The starting design was a 90-residue helical minibinder directed at a DUF2095 domain-containing protein from a Candidatus Bathyarchaeota archaeon.

Target sequence: MSKNGFMEFLESEAKKKPLKVEGRVNKKEVLKEAKLLANRITEEDVELIRNLWEDRDYDVIAIVLRKYGLEFKGIVYTEKLIKEFLRIVKKPEDS

Starting binder sequence: MSGREAERREARELAEVDRMLVEILGEAREEVLRRNPDASERQVRLIRALQKRVIDLAIGYGVRGGKVSPEDMLEESAEVMMRLIAEILQ

Co-folded model of the target and the binder:
């Protein structure tokens, strides 16, 4: 039994939904989530993602995505997601 | 230090744990798969999906302010993952 309840949380939550074999990247879902992120995100966190993307810091990008309610769906999916997101919030013409 | 600066530092700290989780659980996954060469393609894919789910749940717990040390997060995530892998391989 975990002293802090983490193990119980993790095992319980991991079992709540059947595991699904990951399929191919759904391009419509990528676009949908990119738009959701663009609508939810603060301007400050847009810049954070830009900096993290320059370094391909996917692990930290995943943390920011989770902050806005988006699951990390793998590196390939996330690459497509961030590319689409950055296209939506492109910087040079928006300032 | 502002609240936004503290949030960024927390995010970077959790990202370091995320990288360690990816590495540690990935190594555990590969070792289990090496020891179970008869695992089906479906079982292998389910084990990879499990790893992703465990990492997402672990990091999400920390993002929501859950109290767990990085060391405990790593150790307990690995233990949960290994238990659930055993169920997939049964």
């Amino acid at each position: 039994m975990s002293k802090n309840g983490f193990m119980e949380f993790l095992e319980s939550e991991a079992k709540k939904k059947p595991l699904k074999v990951e399929g191919r990247v759904n391009k419509k879902e990528v676009l949908k989530e990119a738009k959701l992120l663009a609508n939810r995100i603060t301007e400050e966190d847009v810049e954070l993602i830009r900096n993290l993307w320059e370094d391909r810091d996917y692990d930290v990008i995943a943390i920011v995505l989770r902050k806005y309610g988006l699951e990390f769906k793998g590196i390939v999916y996330t690459e497509k997601l961030i590319k689409e997101f950055l296209r939506i919030v492109k910087k040079p013409e928006d300032s | 230090m502002s609240g936004r600066e503290a949030e960024r530092r927390e995010a970077r700290e959790l990202a370091e744990v995320d990288r360690m989780l990816v590495e540690i659980l990935g190594e555990a996954r590969e070792e289990v798969l090496r020891r179970n060469p008869d695992a089906s393609e479906r079982q292998v894919r389910l084990i990879r999906a499990l790893q992703k789910r465990v990492i997402d749940l672990a990091i999400g717990y920390g993002v929501r302010g859950g109290k767990v040390s990085p060391e405990d997060m790593l150790e307990e995530s690995a233990e949960v993952m290994m238990r659930l892998i055993a169920e997939i391989l049964q």

All structures and binding effects described here were computed, and none were measured. The binder lay against the target through its second and third helices. Binder Ala58, Tyr61, Val68, Met73 and Glu76 gathered around target Phe6, while binder Arg45, Leu46, Leu50 and Arg53 met the loop carrying target Leu19 and Val21. Binder Arg83 and Glu87 formed salt bridges with target Glu11 and Lys15, respectively.

## Variant 1

The Met73→Gln + Glu87→Asp mutant was predicted to bind far less avidly than the starting design. Met73 had packed against target Phe6, and Glu87 had paired with target Lys15. Glutamine is more polar than methionine, and aspartate reaches less far than glutamate, so either might have hurt. No reliable pose emerged to distinguish them.

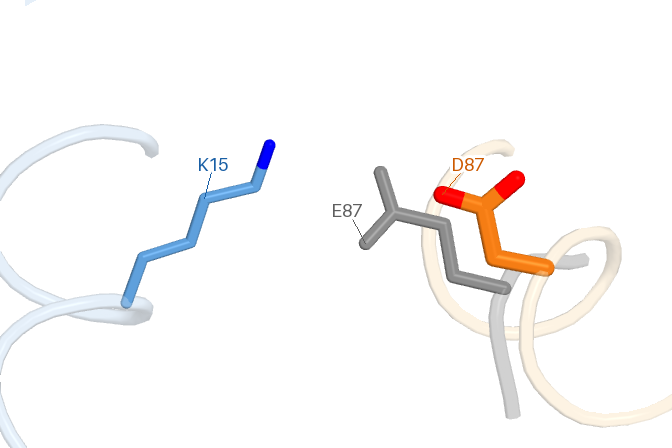
Glu87→Asp near target Lys15, overlaid on the earlier pose, with the old side chain gray, the new one orange and target residues blue. In every panel, a dashed line is a polar contact in that particular model; the text goes by what most predictions agree on, which may be fewer bonds.

## Variant 2

For Arg19→Gln + Met73→Glu, the predicted outcome was a large loss of affinity, and the pose was uncertain. Arg19 had only grazed target Asp57. Both polar replacements of Met73 had now fared badly, suggesting that target Phe6 preferred a nonpolar neighbor, although neither was tested alone.

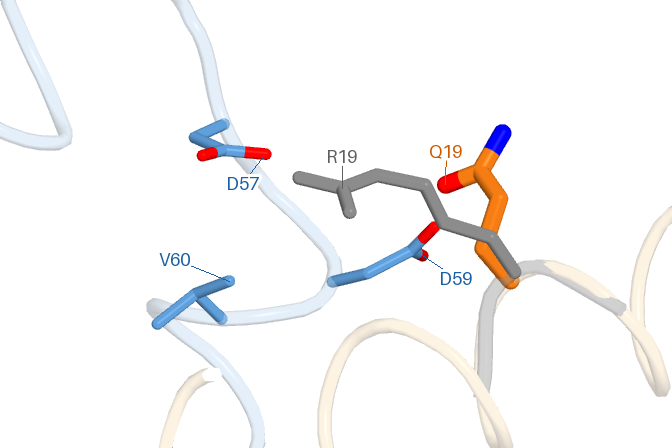
Arg19→Gln overlaid on the earlier pose, near target Asp57, Asp59 and Val60.

## Variant 3

In silico, the affinity of Arg53→Leu + Ala58→Ile declined sharply. Arg53 had hydrogen-bonded to the backbone of target Ala14, Lys17 and Pro18, which a leucine side chain cannot do. Isoleucine might also have crowded target Phe6, where Ala58 had fitted. Without a dependable pose, both explanations remained inferences.

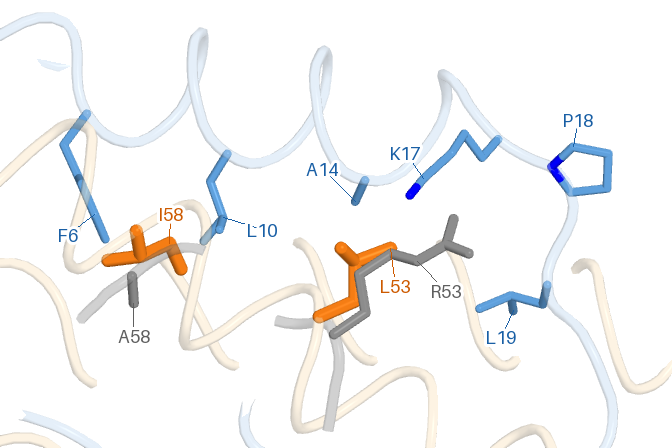
Arg53→Leu + Ala58→Ile overlaid on the earlier pose, with target Phe6, Ala14, Lys17 and Pro18.

## Variant 4

The Glu87→Tyr mutant was expected to bind less avidly than the best design so far, and could not be placed with confidence. Tyrosine removed an unfavorable like charge near target Glu11 but could not keep the salt bridge to target Lys15. The bridge apparently mattered more.

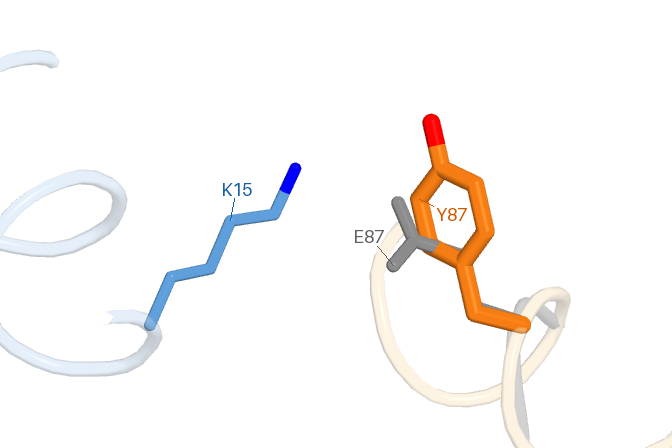
Glu87→Tyr overlaid on the earlier pose, beside target Lys15.

## Variant 5

Arg19→Met + Tyr61→Ala brought a predicted loss of affinity, with no settled binding mode. Tyr61 had covered target Phe6 and Phe9 and hydrogen-bonded to the backbone of target Asn4. Removing its ring was a plausible cause, but losing Arg19's charge near target Asp57 could also have contributed.

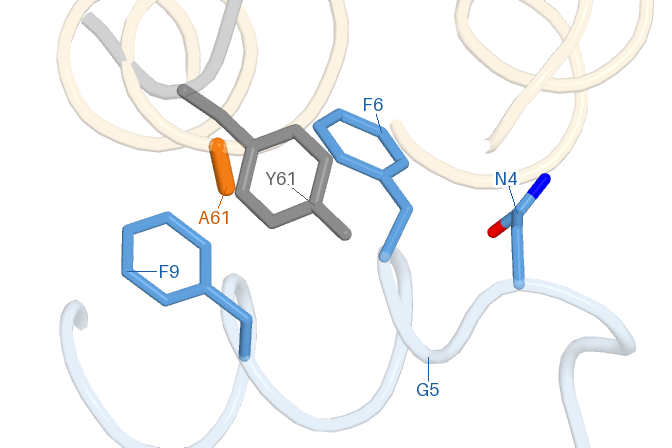
Tyr61→Ala overlaid on the earlier pose, near target Asn4, Phe6 and Phe9.

## Variant 6

With Leu46→Gln + Glu79→Asn, computed affinity declined. Leu46 had rested on target Leu19 and Val21, and Glu79 on target Met7. A polar amide suits the first patch poorly, and the shorter asparagine might have fallen short of the second, but the model was too uncertain to show either effect.

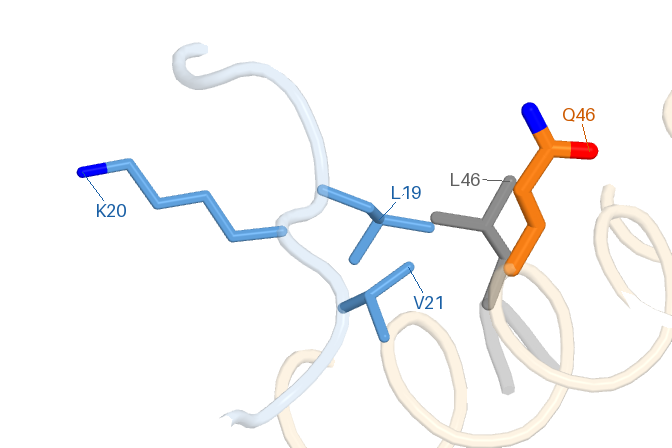
Leu46→Gln overlaid on the earlier pose, by target Leu19, Lys20 and Val21.

## Variant 7

The Ser77→Ala mutant was predicted to bind far less avidly, and its position on the target was unresolved. Ser77 had only brushed target Phe6 and Leu10, so the contacts did not explain why losing one hydroxyl cost so much.

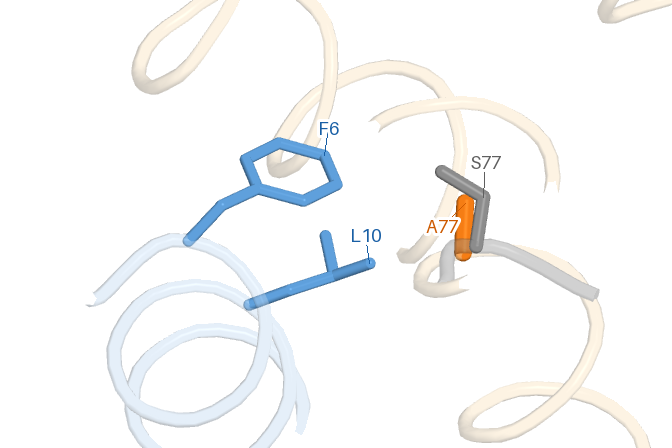
Ser77→Ala overlaid on the earlier pose, near target Phe6 and Leu10.

## Variant 8

For Arg4→Ala + Gly60→Tyr, the prediction was a loss of affinity. Neither original residue had touched the target consistently, and the variant gave no trustworthy pose, leaving the cause unclear. The starting design remained the best so far.

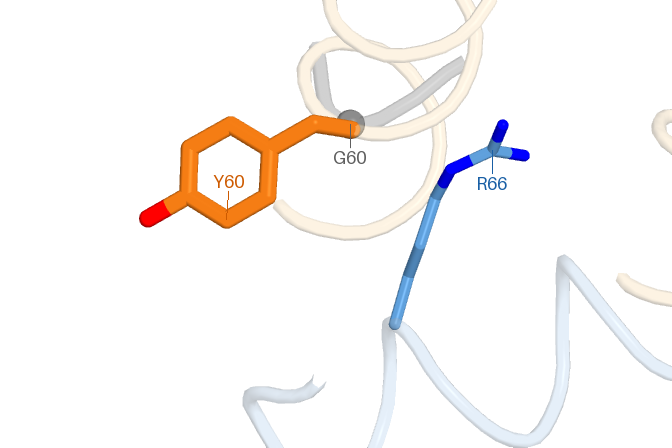
Gly60→Tyr overlaid on the earlier pose, near target Arg66.

## Variant 9

In silico, the affinity of Ala11→Leu + Lys52→Asp improved greatly. Neither position had made a lasting contact before. Leu11 now packed against target Val60, while Asp52 still had no steady partner. Also on the first helix, binder Arg8 gained packing with target Leu52 and a salt bridge to target Asp55, although binder Glu7 came close to the like charge of target Asp45. Contacts with target Asn4, Met7 and Leu10 thinned.

The larger hydrophobic side chain may have anchored the first helix, but the charge reversal at position 52 could have helped indirectly. Both mutations were carried forward.

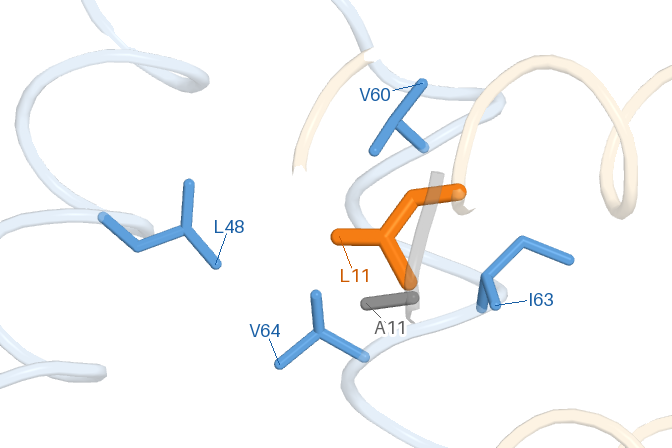
Ala11→Leu with target Leu48, Val60, Ile63 and Val64.

## Variant 10

The Val54→Ile mutant was expected to bind more avidly than the best design so far. Val54 had by now only light contact with target Leu10, whereas isoleucine brushed both target Leu10 and Ala14. Its extra carbon perhaps filled a little nonpolar space. The mutation was kept.

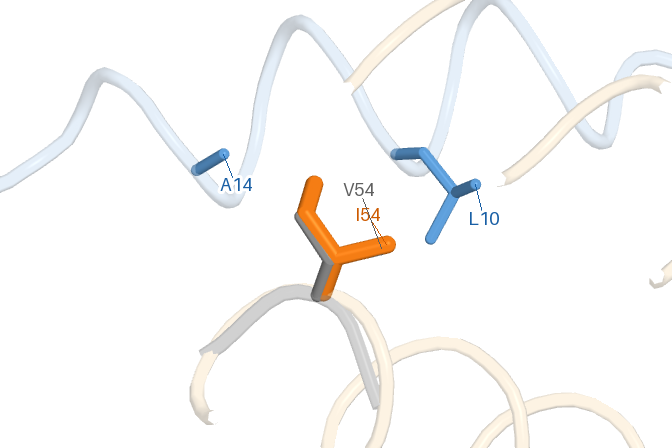
Val54→Ile near target Leu10 and Ala14.

## Variant 11

Val63→Ala gave a predicted gain of affinity. Valine had touched target Ile63 and Lys67, and alanine retained only the latter. However, binder Asp18 now packed against target Ile63, and binder Asp56 against target Arg66, while hydrogen bonds to target Asn4 disappeared. The smaller side chain may have let its neighbors settle closer. This became the best design so far.

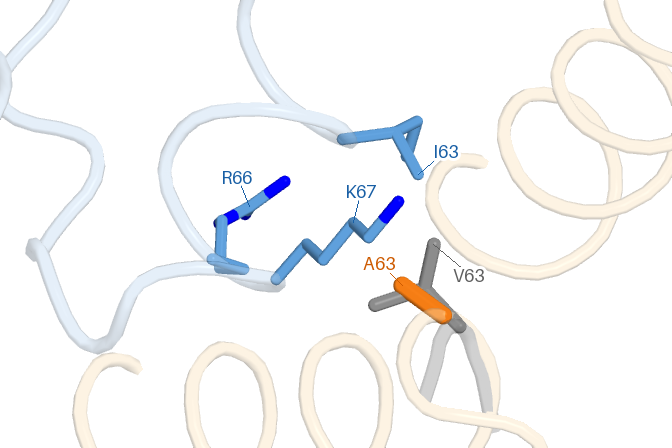
Val63→Ala with target Ile63, Arg66 and Lys67.

## Variant 12

The computed affinity of Gly60→Tyr, now tested alone, was on par with the best design so far. Glycine had skimmed target Arg66 and Lys67. Tyrosine packed against both, and against target Phe9 and Gly69, but binder Arg64 lost its hydrogen bond to the backbone of target Arg66. These effects may have canceled, and glycine stayed.

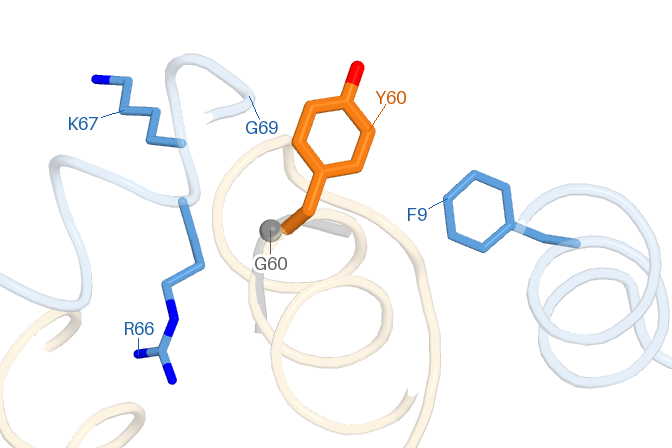
Gly60→Tyr among target Phe9, Arg66, Lys67 and Gly69.

## Variant 13

The Leu57→Phe + Tyr61→Pro mutant was predicted to bind far less avidly, and no convincing pose was found. Leu57 had fitted against target Phe9, Glu13 and Ala14, where phenylalanine might have been too bulky. Proline removed the ring covering target Phe6 and Phe9 and could also have distorted the binder's helix.

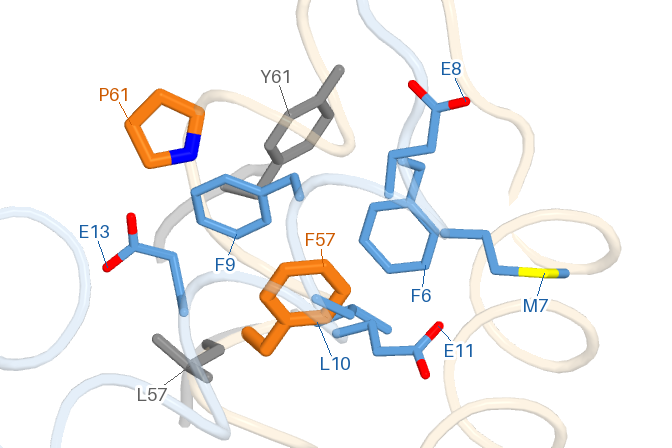
Leu57→Phe + Tyr61→Pro overlaid on the earlier pose, near target Phe6, Phe9 and Glu13.

## Variant 14

For Glu7→Arg + Arg45→Glu, the predicted outcome was essentially no change in affinity. Arg7 replaced the repulsion from target Asp45 with salt bridges to target Glu44 and Asp45, and Glu45 packed against target Val21 as arginine had. The new bridges may have been worth little in water, or been offset by the second mutation. Neither change was kept.

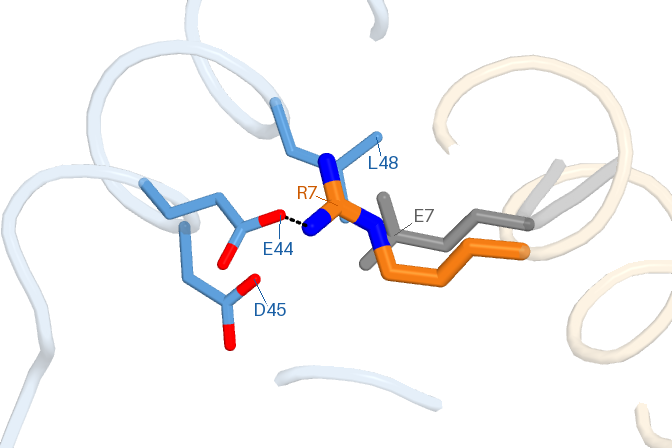
Glu7→Arg near target Glu44, Asp45 and Leu48.

## Variant 15

In silico, the affinity of Ile59→Tyr + Tyr61→Phe fell steeply. Ile59 had packed against target Ile63 and Arg66. Tyr59 instead lay along target Phe72, Lys73 and Gly74, hydrogen-bonding to the Phe72 backbone, while Phe61 kept tyrosine's contacts with target Phe6 and Phe9.

The pose shifted. Binder Leu46 gained target Lys20, but binder Leu11 left target Val60, and binder Arg12 lost its salt bridge to target Asp57. The bulk at position 59 plausibly displaced the first helix, though it was not tested alone.

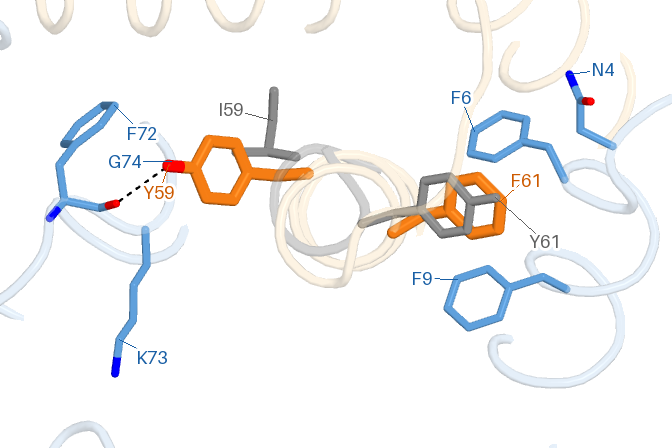
Ile59→Tyr + Tyr61→Phe, with the old binder overlaid on the new pose, near target Phe6, Phe9, Phe72, Lys73 and Gly74.

## Variant 16

The Asp56→Glu mutant was expected to bind far less avidly than the best design so far. Glutamate kept the salt bridge to target Arg66 and the packing against target Arg66 and Glu71, and even escaped the repulsion from Glu71. It lost the hydrogen bond to the backbone of target Phe72, however, which suggested that aspartate's exact reach mattered.

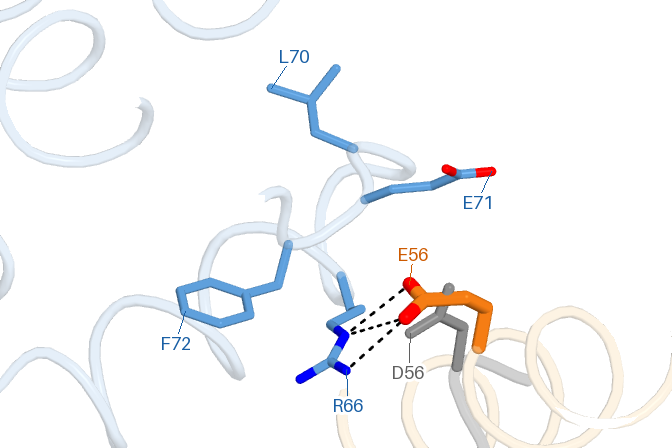
Asp56→Glu with target Arg66, Glu71 and Phe72.

## Variant 17

Arg4→Gln left predicted affinity about unchanged. Arginine had made no persistent contact, whereas glutamine touched target Leu48 and hydrogen-bonded to target Asn51. These contacts near the binder's tip apparently added little, and the mutation was not kept.

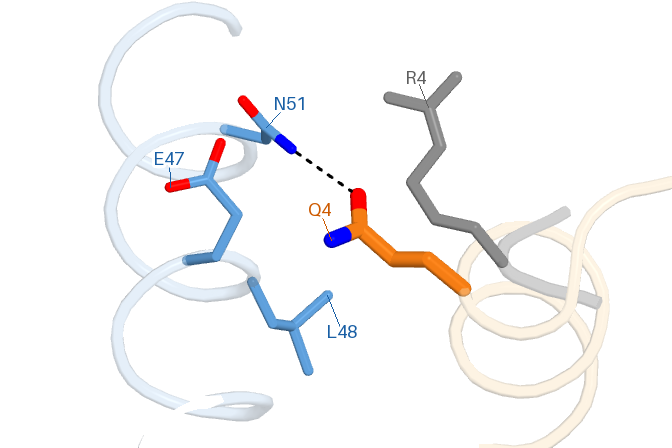
Arg4→Gln near target Glu47, Leu48 and Asn51.

## What the predictions favored

The best design overall was variant 11, carrying Ala11→Leu + Lys52→Asp + Val54→Ile + Val63→Ala. It had a confidently modelled interface and far better predicted affinity than the start.

Final binder sequence: MSGREAERRELRELAEVDRMLVEILGEAREEVLRRNPDASERQVRLIRALQDRIIDLAIGYGARGGKVSPEDMLEESAEVMMRLIAEILQ

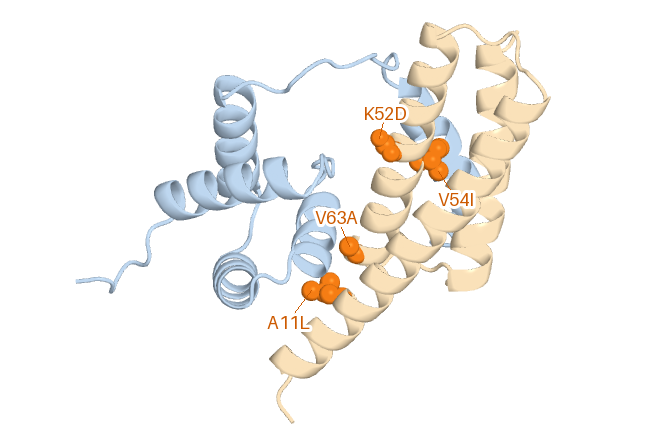
The final complex, with the target pale blue, the binder pale orange and side chains that differ from the start as orange spheres.

The predictions favored nonpolar cover for two target patches: binder Leu57, Ala58, Tyr61 and Met73 around target Phe6 and Phe9, and binder Leu46 and Leu50 on the Leu19 and Val21 loop. Binder Arg53 tied down that loop's backbone. Much of this evidence came from paired mutations, so individual contributions remained uncertain.

The best models also engaged the target surface around Val60, Ile63 and Arg66, using hydrophobic Leu11 and Ile59 on the binder, with binder Arg8, Arg12 and Arg19 facing nearby target aspartates. Single mutations supported isoleucine at binder position 54, a small alanine at 63, serine at 77, glutamate at 87 opposite target Lys15, and a short aspartate at 56 reaching both target Arg66 and the Phe72 backbone.

The predictions argued against polar residues on the hydrophobic patches, extra bulk at binder positions 57 to 59, and lengthening Asp56. Additional contacts from positions 4, 7 and 60 brought no predicted gain in the variants tried.